# Designing an antibody Fv against a DUF433 protein

Our target was a DUF433 domain-containing protein from Sulfolobaceae: MEWKFNTSKAKPKPGPACLVDEIEETPKLRELFSRAGIKTGHGSPAHRIVSEVIIKVFKERKLTPREIAEKYSSVPNFQEILLEIVKEASRKGELSEDLINVSTLEELEERLG

We started from this Fv, with heavy (HC) and light (LC) chains each numbered sequentially: VH: QVQLVQSGAEVKKPGASVKVSCKASGYNFKIWDMHWVRQAPGQGLEWMGYIFPKYGRTKYNEKFRGKATMTSDTSASTAYMELSSLRSDDTAVYYCARDDIFGSALDYWGQGTTVTVSS VL: DIVMTQSPSTLSASVGDRVTITCKASQDIIYGLAWYQQKPGKAPKLLISDTDTLESGVPSRFSGSGSGTEFTLTISSLQPDDFATYFCQQDSDGSWTFGQGTKLEIK

Modelled complex:
């Protein structure tokens, strides 16, 4: 079952376990969110961040990687969080496999072109 | 410093319209939702809707659909809310407010614009 | 729409008191709850987001808690600056809804 998404905001409706939940719960992302002081779990702030990255930057192309990083600049280590979300989404087949090894925001923007 | 500065108080007659402005500074205006909230005299807060300035995309509280029109000018970092066909019960303070990073709260508010509608 | 009902509507208290304001939702709140403080003639000020996250610059005597349909704002030791009207707010159903407000007055 897939999440239904609001096109102006990344606020997915709650539902069954989905790819966003699976990405959010990876050990590395749990650690990164914990160190940033960001709560995880279904409907949590971490869930909203993962959703917004996947939907607005990649699915809908409403925000560039730089724009979303600017929006979340108050989140500690957000650039690392962003890149890890992309990596895990790519590993799970949601994004291009070419993105698995992207290590910088600049490289990510080049790949999205 | 995030700051939202609204246009001044307005006195209008029934049937007129009013356009309230909200000038934003201290952040990237185009990628944050801008909300409008009204407060009638002695009353609570009532959400009217929001606009996403980058694409001009809006969502309205159904109560205000057809009454309120939300627009923005990204080059001026300014949001606008126009009220049409004013009635005396449109008398209120109108606030603009920016969403927080998670889109679930309003972390910065304008000072409010008093609109008075009287015959 | 989710209806937010605050209680009490008015609360009289003295400096130093512990006060609790309750907000009840007609349906489960999944995106957390926000709390605002408003003084006469001023815009609301965000105190707490996501149920229990204290906004920057807000004194630690303020705290939030709750889940599902019932949420509380607590002020552990009331100060003179805390006499104001308090509002809860939710957006779990895509419509932003405020509680009707609780006026906290000096006893």
């Amino acid at each position: 079952m897939e999440w239904k998404f609001n096109t102006s905001k990344a606020k997915p409706k709650p539902g069954p376990a989905c790819l966003v939940d699976e990405i959010e719960e990876t050990p590395k992302l749990r650690e990164l969110f914990s160190r940033a002081g960001i709560k995880t779990g279904h409907g949590s702030p971490a869930h909203r961040i993962v959703s917004e990255v996947i939907i607005k930057v990649f699915k809908e192309r409403k925000l560039t990687p730089r724009e979303i990083a600017e929006k979340y600049s108050s989140v500690p280590n957000f650039q690392e969080i962003l890149l890890e979300i992309v990596k895990e989404a790519s590993r799970k087949g949601e994004l291009s496999e070419d993105l698995i090894n992207v290590s910088t925001l600049e490289e990510l923007e080049e790949r999205l072109g | 410093q995030v700051q939202l500065v609204q246009s001044g108080a307005e006195v209008k007659k029934p049937g007129a319209s009013v356009k309230v402005s909200c000038k934003a500074s201290g952040y990237n205006f185009k990628i944050w939702d801008m909300h409008w909230v009204r407060q009638a005299p002695g009353q609570g807060l009532e959400w009217m809707g929001y606009i996403f300035p980058k694409y001009g995309r809006t969502k309205y509280n159904e109560k205000f659909r057809g009454k309120a029109t939300m627009t923005s000018d990204t080059s001026a970092s300014t949001a606008y809310m126009e009220l049409s066909s004013l009635r005396s019960d449109d008398t209120a303070v109108y606030y603009c407010a920016r969403d927080d990073i998670f889109g679930s709260a309003l972390d910065y508010w304008g000072q409010g614009t008093t609109v008075t509608v009287s015959s | 729409d989710i209806v937010m009902t605050q209680s009490p509507s008015t609360l009289s208290a003295s400096v130093g008191d512990r006060v609790t304001i309750t907000c009840k939702a007609s349906q489960d709140i999944i995106y957390g709850l926000a709390w605002y403080q408003q003084k006469p003639g001023k815009a609301p000020k965000l105190l707490i987001s996501d149920t229990d996250t204290l906004e920057s610059g807000v004194p630690s005597r303020f705290s939030g808690s709750g889940s599902g349909t019932e949420f509380t704002l607590t002020i552990s030791s009331l100060q003179p600056d805390d006499f104001a009207t308090y509002f809860c707010q939710q957006d779990s159903d895509g419509s932003w809804t405020f509680g009707q407000g609780t006026k906290l007055e000096i006893k």

All structures and binding effects were computed, not measured, and may be mistaken.

## The heavy-chain loops and CDR-L3

We began with HC Trp32 to Tyr, in CDR-H1, where the tryptophan lay against target Lys71. The mutant was a poorer predicted binder, so we kept the starting design. It could not be placed reliably on the target, but perhaps the broad indole covered the lysine's hydrocarbon stem better than a single ring could.

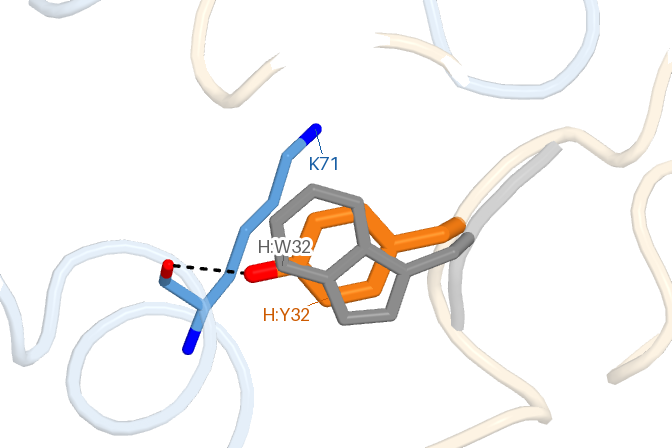
HC Trp32 to Tyr beside target Lys71, with the old side chain gray, the new one orange and the target blue. These views use one predicted model apiece and draw its polar contacts as dashes; the text goes by what most predictions agree on, which may be fewer bonds.

Round two paired HC Gly103 to Arg, in CDR-H3, with LC Asp91 to Leu, in CDR-L3. The glycine grazed target Lys9, and the aspartate had no regular partner. The calculation disfavored the pair. No clear binding arrangement emerged, and we could not divide the blame between the mutations.

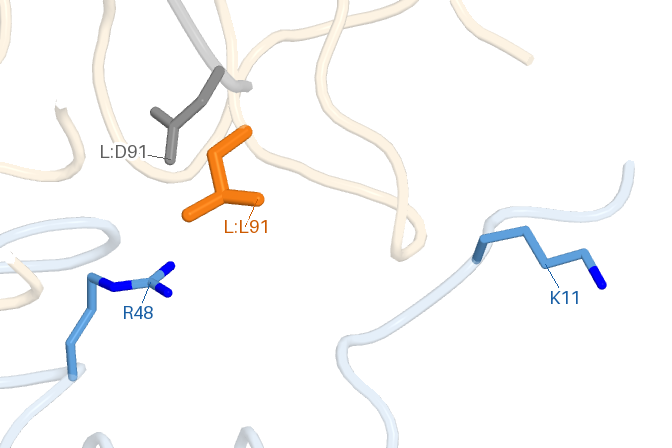
LC Asp91 to Leu, with target Lys11 and Arg48.

Next came HC Tyr55 to Lys, in CDR-H2. The tyrosine rested on target Lys62 and hydrogen-bonded to its backbone. This was a far better predicted binder, and it became the best design so far. The new lysine lost the hydrogen bond but stayed against Lys62, while HC Phe52 gained packing with that same residue and HC Lys54 with target Glu67. Removing the bulky ring probably let the loop settle more snugly.

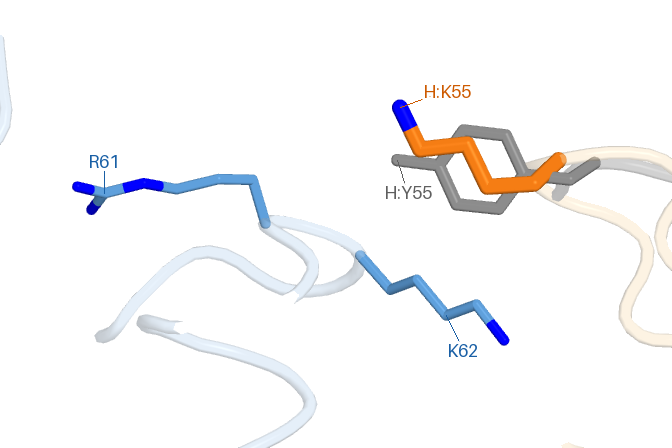
HC Tyr55 to Lys, with target Arg61 and Lys62.

## CDR-H1 and the target helix from Glu67 to Lys71

With HC Lys55 in place, we tried HC Asn28 to Ile. The asparagine both touched and hydrogen-bonded to target Glu70. The mutation was disfavored by the calculation. Isoleucine still reached Glu70 but offered no side-chain hydrogen bond, which likely left the carboxylate short of a polar partner.

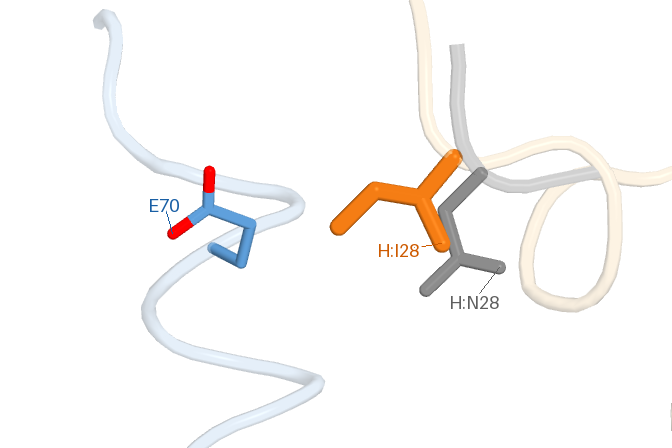
HC Asn28 to Ile, with target Glu70.

Round five changed the same partner of target Glu70, taking HC Asn28 to Lys. The result was a far poorer predicted binder, with no dependable placement. You might have expected a salt bridge, but the site may suit the short reach of an amide more than a long, charged chain.

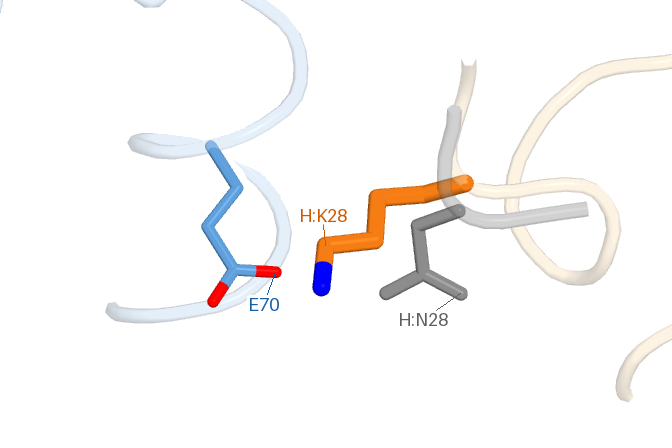
HC Asn28 to Lys, with target Glu70.

Then came HC Ile31 to Arg, replacing a side chain nestled against target Leu63 and Glu67. The calculation strongly disfavored it and left the complex uncertain. A nearby glutamate apparently could not make up for losing compact, hydrophobic contact with the leucine.

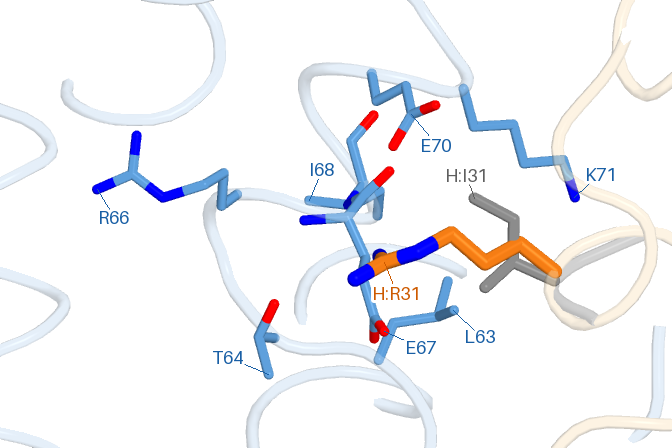
HC Ile31 to Arg, overlaid on the earlier design's pose, with target residues including Leu63, Glu67 and Lys71.

In round seven, HC Trp32 to Tyr returned on the HC Lys55 background, where the indole still met target Lys71. This time the mutant was a much poorer predicted binder. Its position was unresolved, but the change in CDR-H2 had evidently not made the large ring dispensable.

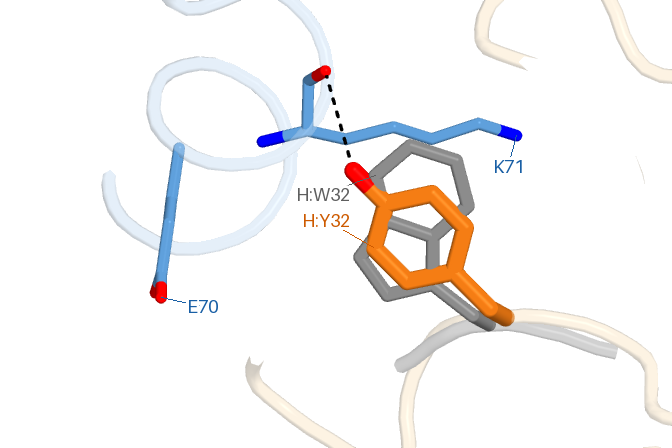
HC Trp32 to Tyr, with target Glu70 and Lys71.

## The loops around target Lys62, Lys71 and Arg48

Round eight combined HC Phe52 to Tyr with LC Asp50 to Gln. The phenylalanine leaned on target Lys62 and Leu63, while the aspartate, in CDR-L2, formed a salt bridge with target Lys39 and touched Pro45. Together they were heavily disfavored by the calculation, and no convincing complex formed. Either a hydroxyl crowding a packed site or the loss of a charge pair could have been responsible.

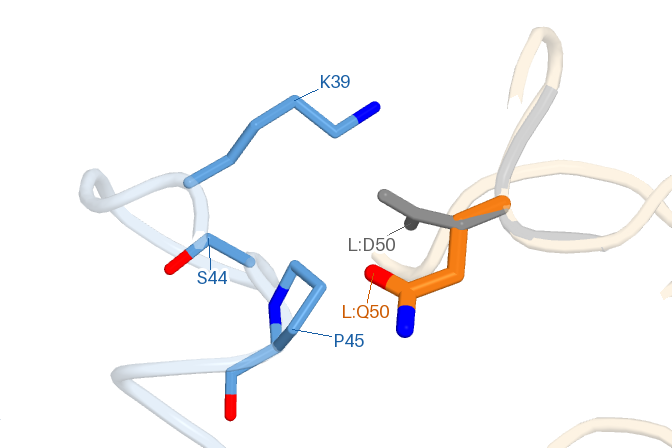
LC Asp50 to Gln, overlaid on the earlier design's pose, with target Lys39, Ser44 and Pro45.

We next paired HC Arg57 to Lys with LC Ile29 to Leu. The arginine pressed against target Lys62, positive beside positive, and the CDR-L1 isoleucine had no lasting target contact. This gave a better predicted binder, and we carried both mutations forward. The binder shifted, leaving HC Lys57 near Lys62 but no longer packed against it, and LC Leu29 still without a partner. Eased repulsion was plausible, though neither mutation was tested alone.

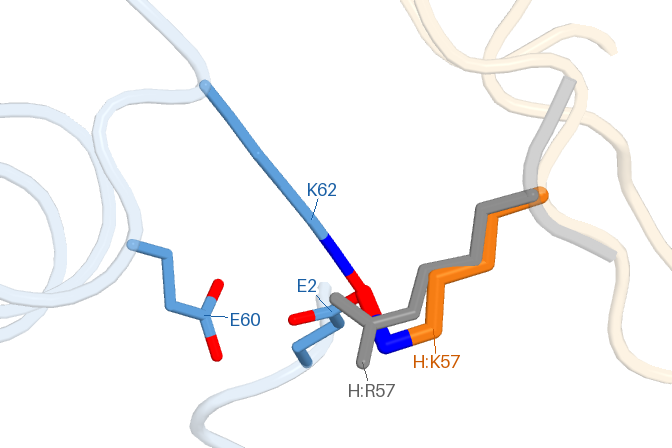
HC Arg57 to Lys, with target Glu2, Glu60 and Lys62.

On this new background, round ten repeated HC Trp32 to Tyr at the contact with target Lys71. The calculation disfavored it sharply, again without a trustworthy structure. Agreement across three backgrounds suggested that the indole itself mattered.

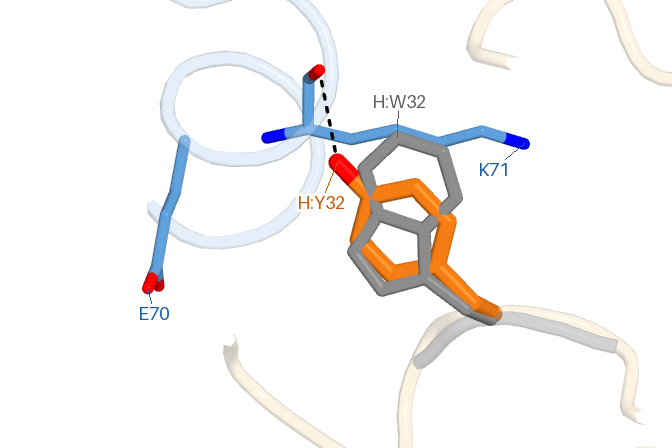
HC Trp32 to Tyr, with target Glu70 and Lys71.

Round eleven brought HC Ile31 to His and LC Tyr31 to Val. The isoleucine contacted target Leu63 and Glu67, and the tyrosine covered target Gly43 and Arg48. We got a far poorer predicted binder that found no settled position. One mutation added polarity and the other removed a ring, so packing may have suffered at either patch.

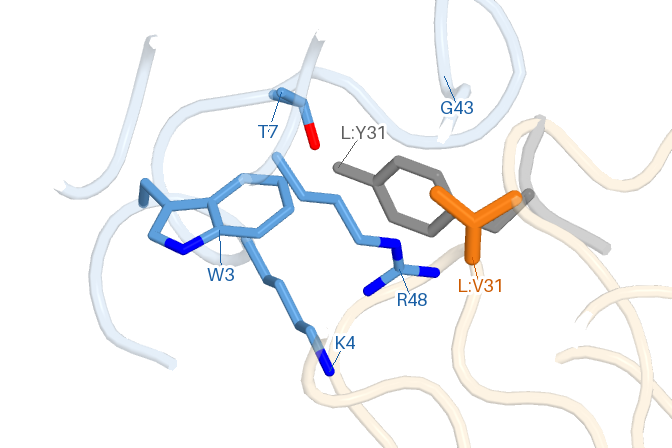
LC Tyr31 to Val, overlaid on the earlier design's pose, with target residues including Gly43 and Arg48.

## CDR-H3, CDR-H2 and their neighbors

HC Asp99 to Phe changed a CDR-H3 residue with no consistent target contact. Predicted binding was essentially unchanged, and we kept the aspartate. The phenylalanine only brushed target Arg48, but the binder moved. HC Ile101 traded its hold on target Tyr72 for packing against Arg48, while HC Phe102 lost a backbone hydrogen bond to Arg48 and reached target Ile38. HC Ile31 also picked up target Lys71. Gains and losses seemingly canceled.

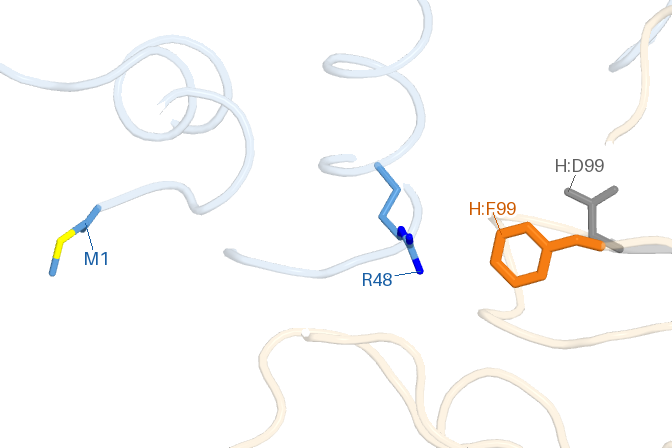
HC Asp99 to Phe, with target Met1 and Arg48.

Round thirteen took HC Lys57 to Asp, where the lysine sat near the like charge of target Lys62. The calculation favored this, making it the best design so far. The binder shifted, and the aspartate formed a salt bridge with Lys62. Turning repulsion into attraction was the likely reason, and here the mutation stood alone.

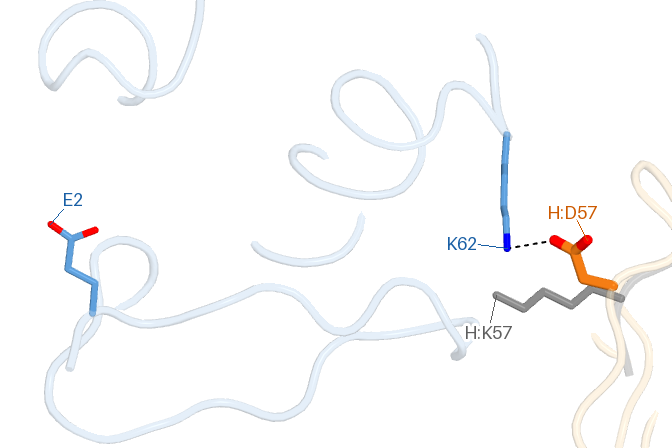
HC Lys57 to Asp, with target Glu2 and Lys62.

From there we tried HC Gly103 to Tyr. By now, the glycine's backbone hydrogen-bonded to target Lys11 and Arg48. The mutant proved a poorer predicted binder. The tyrosine lay against target Pro45, HC Phe102 gained contact with target Tyr72, and HC Ser104 swapped packing for a hydrogen bond to Arg48. But the glycine's backbone bonds were gone, suggesting that its small size had allowed that close approach.

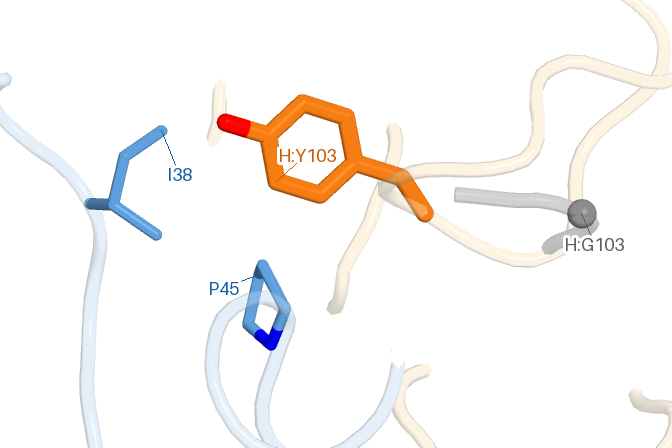
HC Gly103 to Tyr, with the old binder overlaid on the new pose, beside target Ile38 and Pro45.

Next was HC Lys54 to Arg. This lysine packed and formed a salt bridge with target Glu67, and also hydrogen-bonded to the backbone of target Lys62. The swap was disfavored by the calculation. Arginine preserved the Glu67 contacts but lost the backbone bond, so lysine's geometry probably served both partners better.

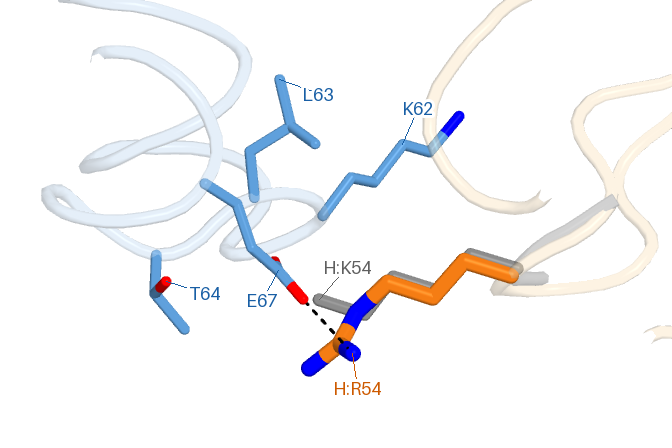
HC Lys54 to Arg, with target Lys62, Leu63, Thr64 and Glu67.

Round sixteen moved to CDR-L3 with LC Asp93 to Trp, where the aspartate just skimmed target Lys13. It was neither a better nor a poorer predicted binder, so the aspartate stayed. Tryptophan made only glancing contact with target Asn6, Thr7 and Ser8, presumably too peripheral for its bulk to matter.

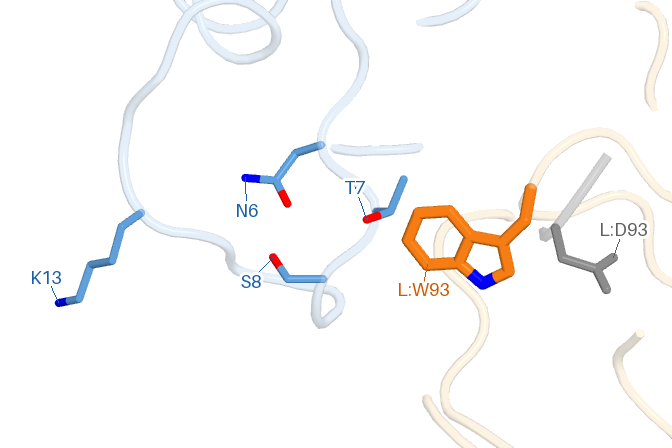
LC Asp93 to Trp, with target Asn6, Thr7, Ser8 and Lys13.

We then combined HC Lys55 to Tyr and HC Asp57 to Arg, restoring two starting residues. The lysine lay along target Lys62, and the aspartate paired with its charge. The calculation strongly disfavored the reversal. Tyrosine regained its hydrogen bond, but arginine again put like charges together. HC Phe52 also lost its packing with target Lys62 and Leu63, as did HC Lys54 with target Glu67. That fit our earlier reading of both positions.

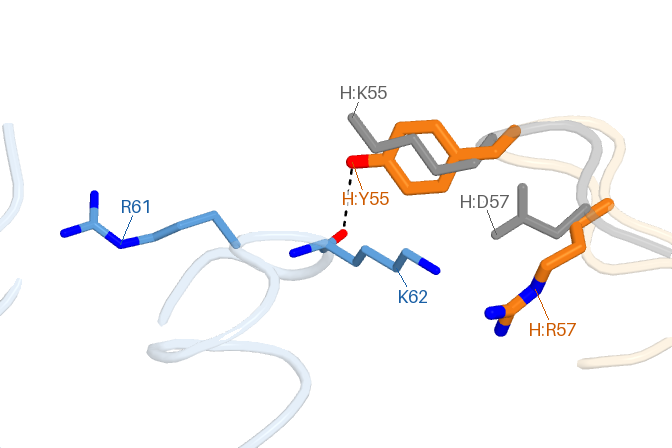
HC Lys55 to Tyr and HC Asp57 to Arg, with target Arg61 and Lys62.

Round eighteen tested HC Ile31 to Asn, where the isoleucine now touched target Leu63, Glu67 and Lys71. A far poorer predicted binder resulted, with no well-defined complex. Asparagine is roughly similar in size but polar, so, as with arginine, lost hydrophobic packing was the likely cost.

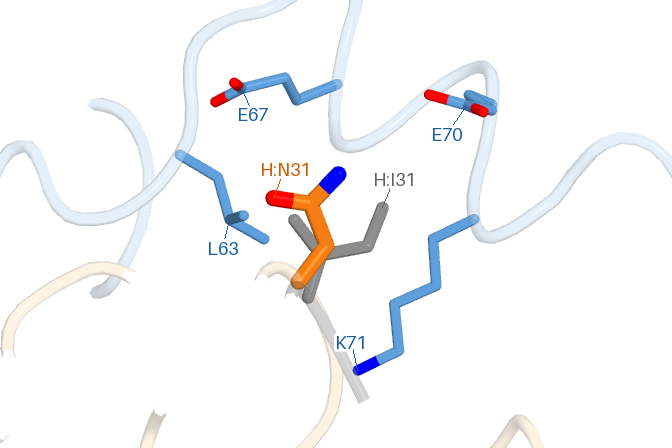
HC Ile31 to Asn, with target Leu63, Glu67, Glu70 and Lys71.

## The whole interface

The best design overall came from round thirteen and was a far better predicted binder than the start, with a confidently modeled interface. Its net mutations were HC Tyr55 to Lys, HC Arg57 to Asp and LC Ile29 to Leu.

Its sequence was: VH: QVQLVQSGAEVKKPGASVKVSCKASGYNFKIWDMHWVRQAPGQGLEWMGYIFPKKGDTKYNEKFRGKATMTSDTSASTAYMELSSLRSDDTAVYYCARDDIFGSALDYWGQGTTVTVSS VL: DIVMTQSPSTLSASVGDRVTITCKASQDLIYGLAWYQQKPGKAPKLLISDTDTLESGVPSRFSGSGSGTEFTLTISSLQPDDFATYFCQQDSDGSWTFGQGTKLEIK

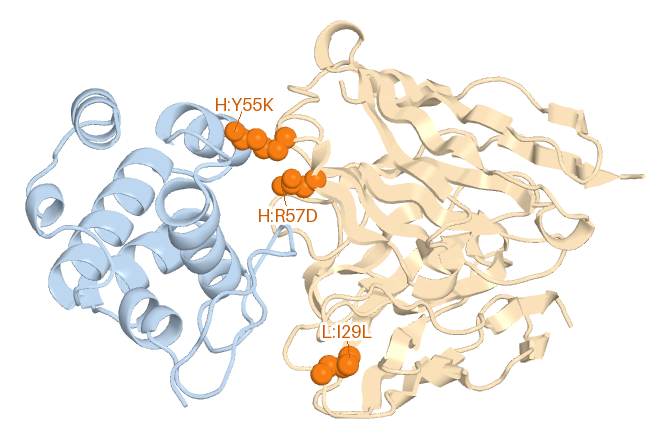
The final complex, with the target pale blue, the binder pale orange and side chains that differ from the start as orange spheres.

So what did this target want? Around its Lys62, the predictions favored lysine over tyrosine at HC 55 and a negative charge at HC 57, with HC Phe52 packed alongside and HC Lys54 bridging to target Glu67. Along the adjoining helix, they favored a short hydrogen-bond donor at HC 28, a compact hydrophobic side chain at HC 31 and tryptophan at HC 32.

Elsewhere, the modeled interface rested on hydrophobic HC Ile101 and Phe102 against target Tyr72, Pro45 and Ile49, on HC Gly103 and LC Tyr31 near target Arg48, and on LC Asp50, Asp52 and Asp91 facing target Lys39 and Arg48. Of these, only the glycine was mutated alone.

The predictions argued against polar residues at HC 31, bulk at HC 103 and positive charge at HC 57, and against assuming that conservative swaps, such as tyrosine at HC 32 or arginine at HC 54, come free.